How can a small protein cover exposed hydrocarbon, satisfy the backbone of a β-strand and accommodate charged side chains, all on one surface? That is the problem posed by this site on a RelE/ParE family toxin from a Deltaproteobacteria bacterium.

Target sequence: MENALTHRVIMDRRVLEAAPEYVKQEARLRFEEIAEGVGNIAPDSAFWQSVRVSRLCLAVGDWSFYYVLDDETLRVTEARRK

Starting minibinder, 84 residues: MSDEEIEEFFEEIKELIEDELGDISEEVKEFLEEVKEYYKKKGENQPPFSLKVKKDGEIIKILIIPLSKSKKTAIIGFLYSKLQ

All structures and outcomes here are computed, and none reflects a measured affinity. Each step is compared with the reference, the best design so far. Residues belong to the binder unless marked as the target's.

Step 1. I65, on strand 2, rests against target F47. Is I65Q likely to reinforce the interaction?

Prediction: No, it is likely left as is. Glutamine still meets target F47, which may explain the tie, while K72 loses its packing against target R30. The reference stays.

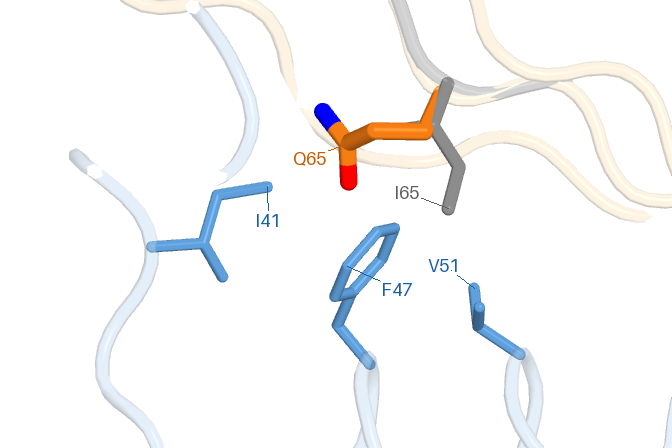
I65Q beside target I41, F47 and V51, with the old side chain gray, the new one orange and target residues blue. Dashes in these pictures mark polar contacts in a single prediction; the discussion ignores those that don't recur across predictions.

Step 2. On helix 1, E12 and E20 form salt bridges with target R30 and R55, respectively. Loop residue K72 touches target R30, and F78 on strand 3 contacts target R55 and C57. Does E12F/E20Y/K72Y/F78E outperform the reference at binding?

Prediction: No, it underperforms badly, and no reliable pose emerges. Removing both bridging carboxylates and an aromatic ring is a plausible cause, though no swap is isolated.

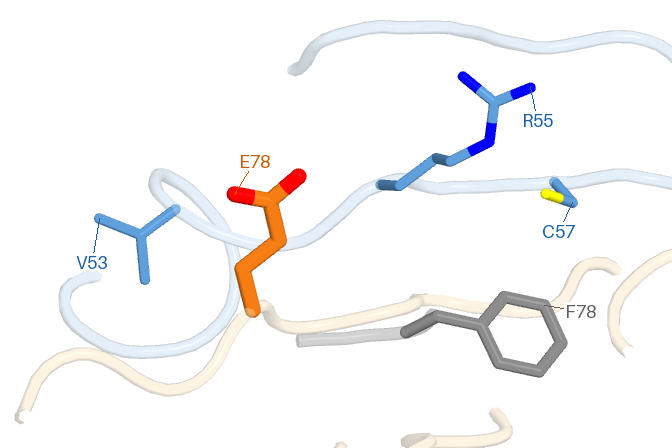
F78E, overlaid on the earlier pose, near target V53, R55 and C57.

Step 3. D19 on helix 1 touches target K82, while P66 on strand 2 has no steady partner. On strand 3, I75 meets target I34 and F47, and L79 meets target V53. Does D19N/P66L/I75V/L79E affect binding?

Prediction: It seems to: binding improves, and this becomes the reference. N19 hydrogen-bonds to target S64, V75 settles against target L56, and E79 keeps the contact with target V53. Elsewhere, E20 gains a hydrogen bond to target Y66, L63 reaches target S50 and L67 reaches target V38, while K72 sheds its like-charge encounter with target R30 and F78 leaves target C57. L66 makes no steady contact, but removing proline may regularize its strand. The credit cannot be divided.

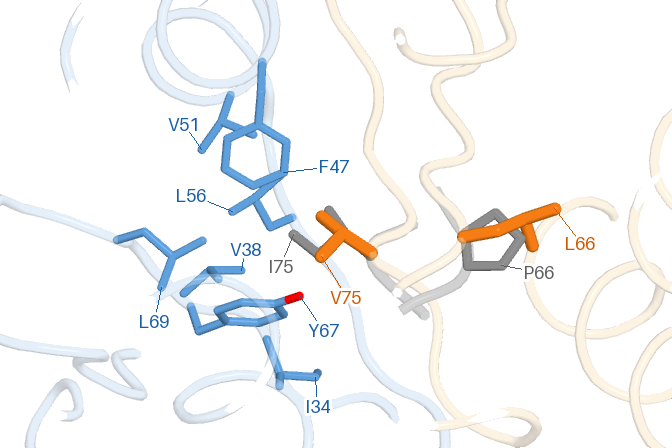
I75V and P66L with target I34, V38, F47, V51, L56, Y67 and L69.

Step 4. L16 on helix 1 covers target C57, L58 and A59, and V75 touches target L56. I76 pairs its backbone with target C57, while K42 on helix 2 lacks a steady contact. Is L16E/K42E/V75I/I76V likely to reinforce the interaction?

Prediction: No, it is likely undermined. E16 loses target A59, I75 trades target L56 for target I34, and V76 keeps the backbone bond. Placing a charge on a nonpolar patch may contribute.

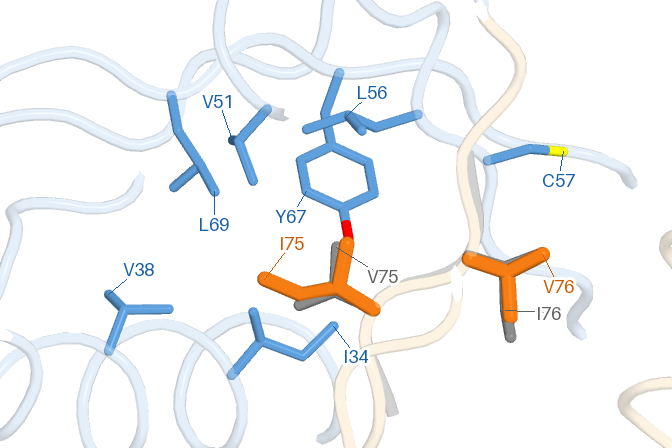
V75I and I76V with target I34, V38, V51, L56, C57, Y67 and L69.

Step 5. K61 on strand 2 grazes target S50. Does K61H outperform the reference?

Prediction: No, it underperforms. Histidine makes no steady contact with the target, but so faint a lost touch hardly explains the result.

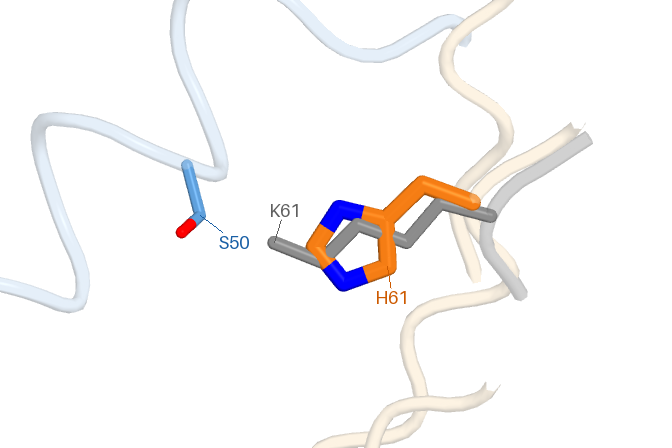
K61H near target S50.

Step 6. F78 pairs its backbone with that of target R55. Does F78W affect binding?

Prediction: It seems to: binding weakens. Tryptophan keeps the backbone bond and leans on target R55, but E20 loses its salt bridge to that arginine, and L16 loses target L58 and A59. The larger ring may displace helix 1.

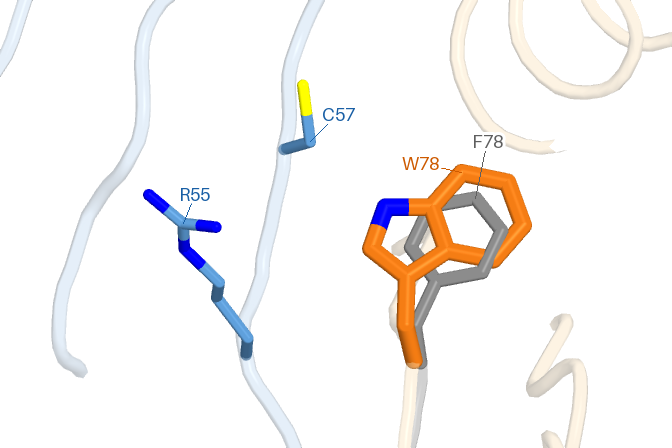
F78W beside target R55 and C57.

Step 7. L63 on strand 2 lies against target S50 and V51. Is L63N likely to reinforce the interaction?

Prediction: No, it is likely unchanged, and the swap is not kept. Asparagine hydrogen-bonds to target S50, perhaps offsetting the lost packing.

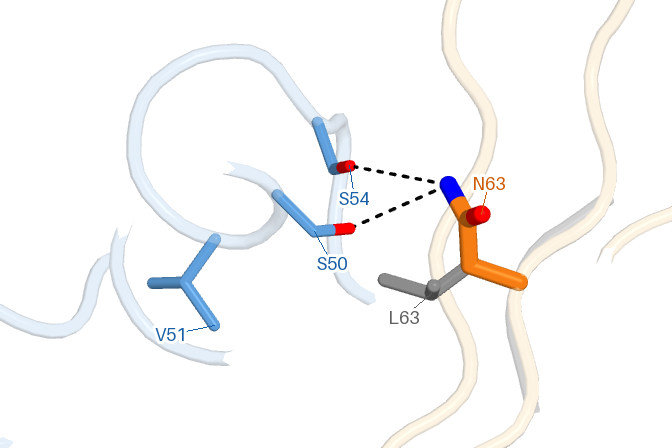
L63N near target S50, V51 and S54.

Step 8. L16 covers target C57, L58 and A59, V75 meets target L56, and E79 meets target V53. Loop residue K69 has no steady partner. Does L16Y/K69I/V75E/E79R outperform the reference?

Prediction: No, it falls far behind, with no dependable pose. Burying glutamate at position 75 among the target's hydrophobic side chains is one suspect, and extra bulk at position 16 is another.

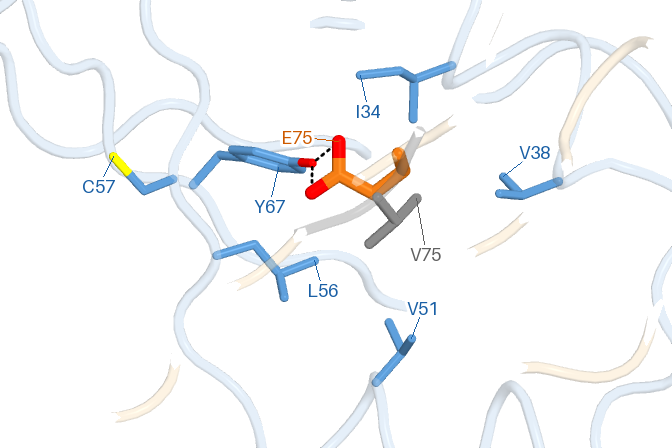
V75E with target I34, V38, V51, L56, C57 and Y67.

Step 9. In the current reference, I65 still rests on target F47. Does I65Q affect binding here?

Prediction: It seems to: binding improves, and Q65 is carried forward. Glutamine now touches target I41 as well as target F47. The same swap is neutral in step 1, so the step 3 changes may position it to reach both. A swap's value can depend on its surroundings.

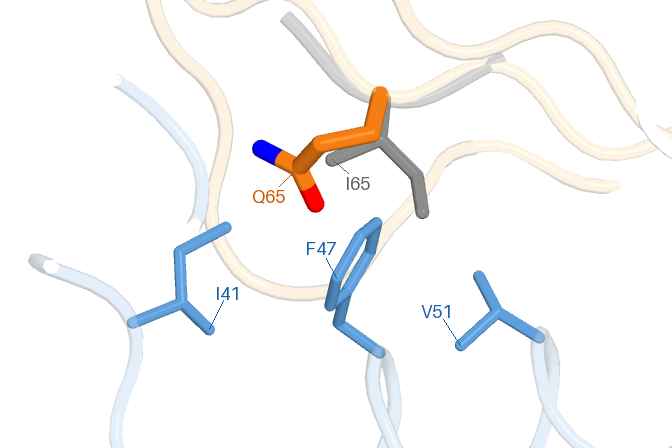
I65Q with target I41, F47 and V51.

Step 10. In the loop, L67 covers target I34, G37 and V38, while T73 hydrogen-bonds to target E33 and touches target I34. On strand 3, G77 skims target S54, R55 and L56, next to the backbone bond from F78 to target R55. Is L67A/T73H/G77L/F78H likely to reinforce the interaction?

Prediction: No, it is likely undermined severely, and the binder cannot be placed with confidence. Alanine may leave the target helix uncovered, while leucine at position 77 may crowd the paired strands.

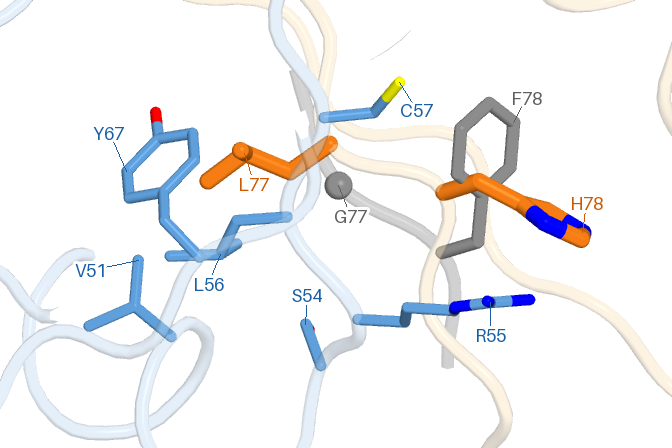
F78H and G77L, overlaid on the earlier pose, with target V51, S54, R55, L56, C57 and Y67.

Step 11. Q65 meets target I41 and F47, and L67 covers target I34, G37 and V38. A74 on strand 3 brushes target I34 and Y67, and G77 skims the target strand. Does Q65G/L67W/A74Y/G77H outperform the reference?

Prediction: No, it underperforms by a wide margin and has no trustworthy pose. Three new rings may overfill the interface, while glycine removes the side chain at position 65.

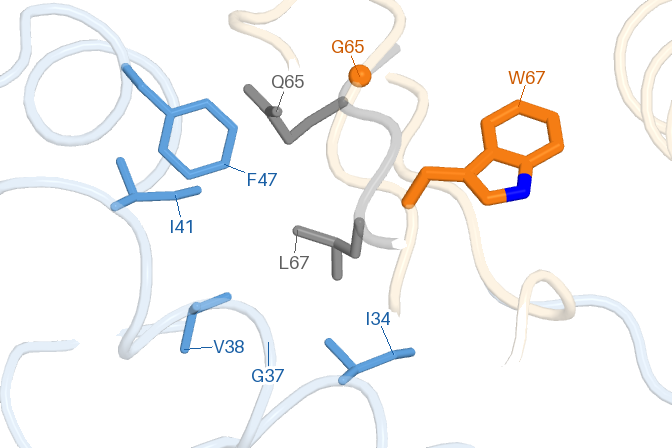
L67W and Q65G with target I34, G37, V38, I41 and F47.

Step 12. K72 makes a backbone hydrogen bond with target R30. Does K72E affect binding?

Prediction: It doesn't appear to, so the reference stays. Glutamate makes no steady contact with the target. An opposite charge near an arginine does not guarantee a salt bridge.

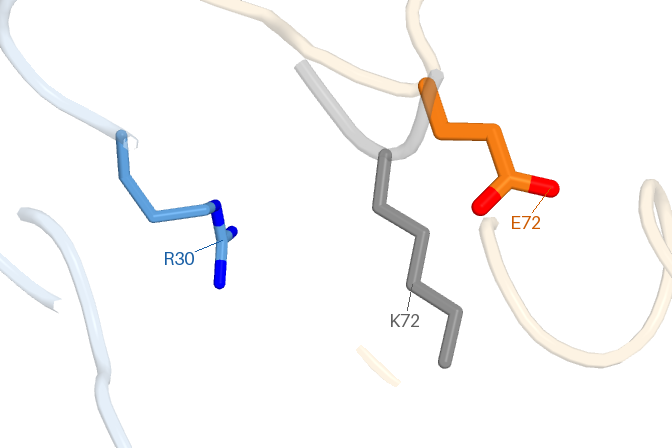
K72E near target R30.

Step 13. L63 touches target S50, V75 meets target F47 and L56, and G77 skims the target strand. E34 on helix 2 has no steady partner. Is E34N/L63N/V75I/G77S likely to reinforce the interaction?

Prediction: No, it is likely undermined greatly. N63 hydrogen-bonds to target S50, I75 exchanges target L56 for target I34, and S77 presses on target L56. E12 gains a salt bridge to target R30, while P48 loses target A46. Since L63N alone is neutral in step 7, suspicion falls on the added bulk at positions 75 and 77, though neither is isolated.

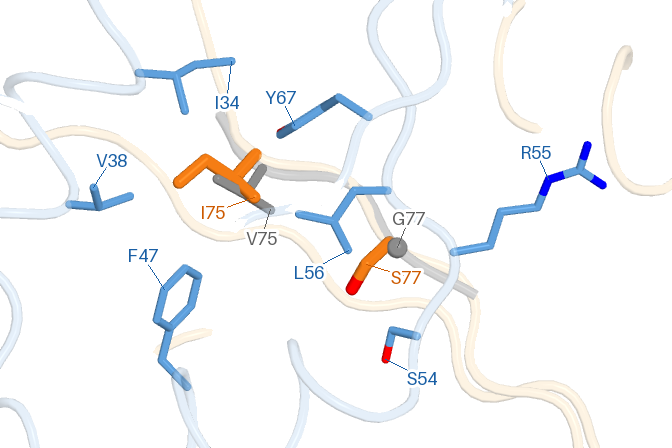
V75I and G77S with target I34, V38, F47, S54, R55, L56 and Y67.

Step 14. Loop residue P48 rests on target A46 and F47, and loop residue K71 on target E33. Q65 meets target I41 and F47, and E79 meets target V53. Does P48K/Q65Y/K71R/E79D outperform the reference?

Prediction: No, it underperforms. R71 forms a salt bridge with target E33, as does E12 with target R30, and Y65 keeps both partners. However, K48 and D79 only graze the target, and V75 loses target L56. The lost packing may outweigh the new charge pairs.

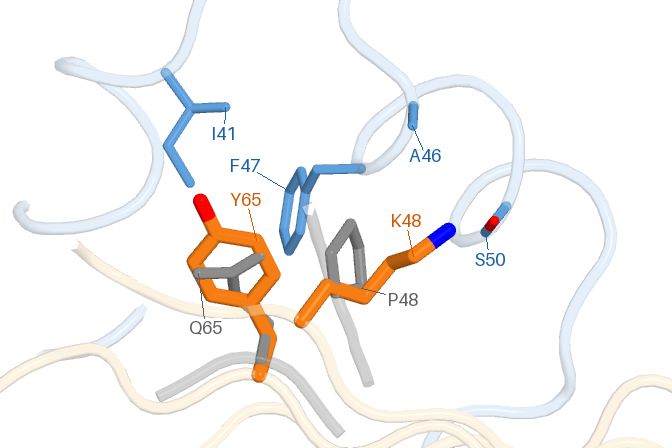
Q65Y and P48K with target I41, A46, F47 and S50.

Step 15. D3, near the start of helix 1, has no steady contact with the target. Does D3E affect binding?

Prediction: It seems to: binding improves, giving a new reference. E3 has no steady partner either, so contacts do not explain the gain. Glutamate's greater preference for helices is one possibility.

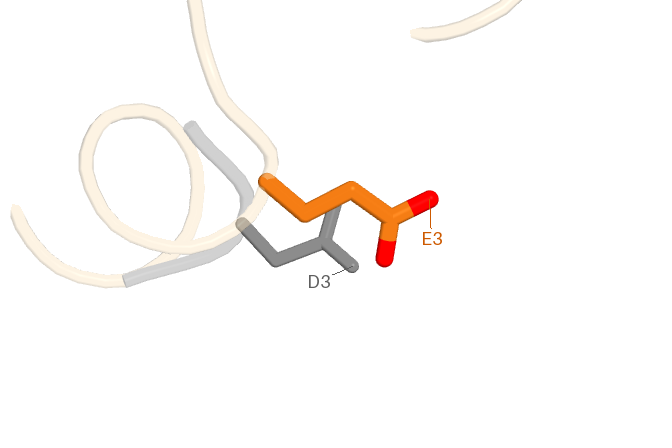
D3E, with no target residue close enough to draw.

Step 16. F9 on helix 1 has no steady contact with the target. Is F9W likely to reinforce the interaction?

Prediction: No, it is likely left as is, and F9 stays. Tryptophan just brushes target R30, apparently too lightly to matter.

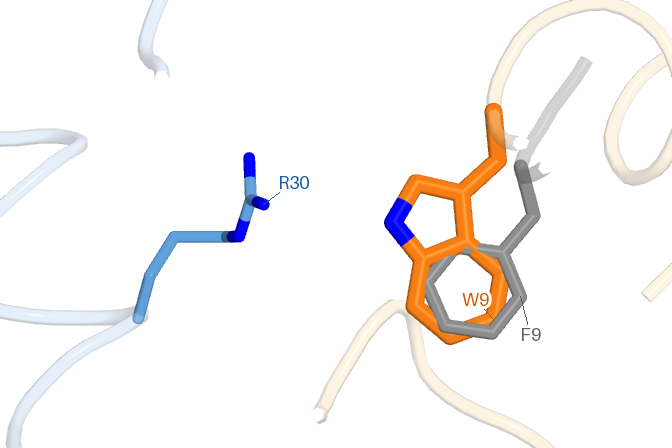
F9W near target R30.

Which design comes out best? It is the step 15 design, carrying D3E/D19N/I65Q/P66L/I75V/L79E. It is predicted to bind far better than the start, with a confidently modelled interface.

Final sequence: MSEEEIEEFFEEIKELIENELGDISEEVKEFLEEVKEYYKKKGENQPPFSLKVKKDGEIIKILIQLLSKSKKTAVIGFEYSKLQ

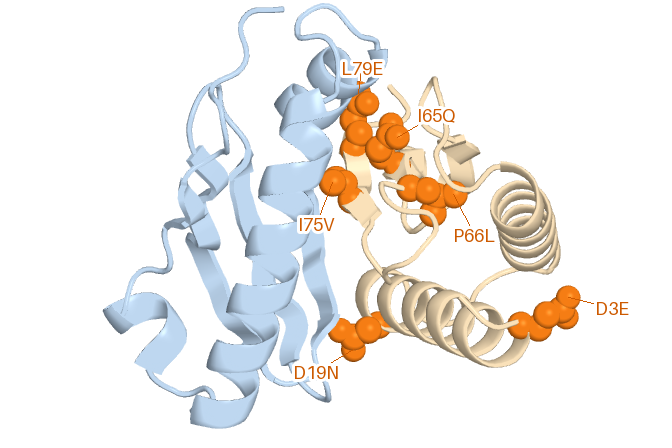
The final complex, with the target pale blue, the binder pale orange and side chains that differ from the start as orange spheres.

What does this target want from a binder? The predictions favor a strand whose backbone pairs with target C57 and R55 through positions 76 and 78, with compact valine at 75 and glycine at 77. They favor nonpolar cover around it: L16 on target C57, L58 and A59, L67 on target I34, G37 and V38, and P48 on target A46 and F47. In this setting glutamine suits position 65, against target I41 and F47, while position 63 tolerates leucine or asparagine.

Polar side chains complete the favored interface: E12 with target R30, N19 with target S64, E20 with target R55 and Y66, and T73 with target E33. The predictions disfavor tryptophan at 78 and histidine at 61. Less certainly, because those swaps come in groups, they also disfavor glutamate at 16 or 75, a side chain at 77, and exchanging snug packing for extra salt bridges.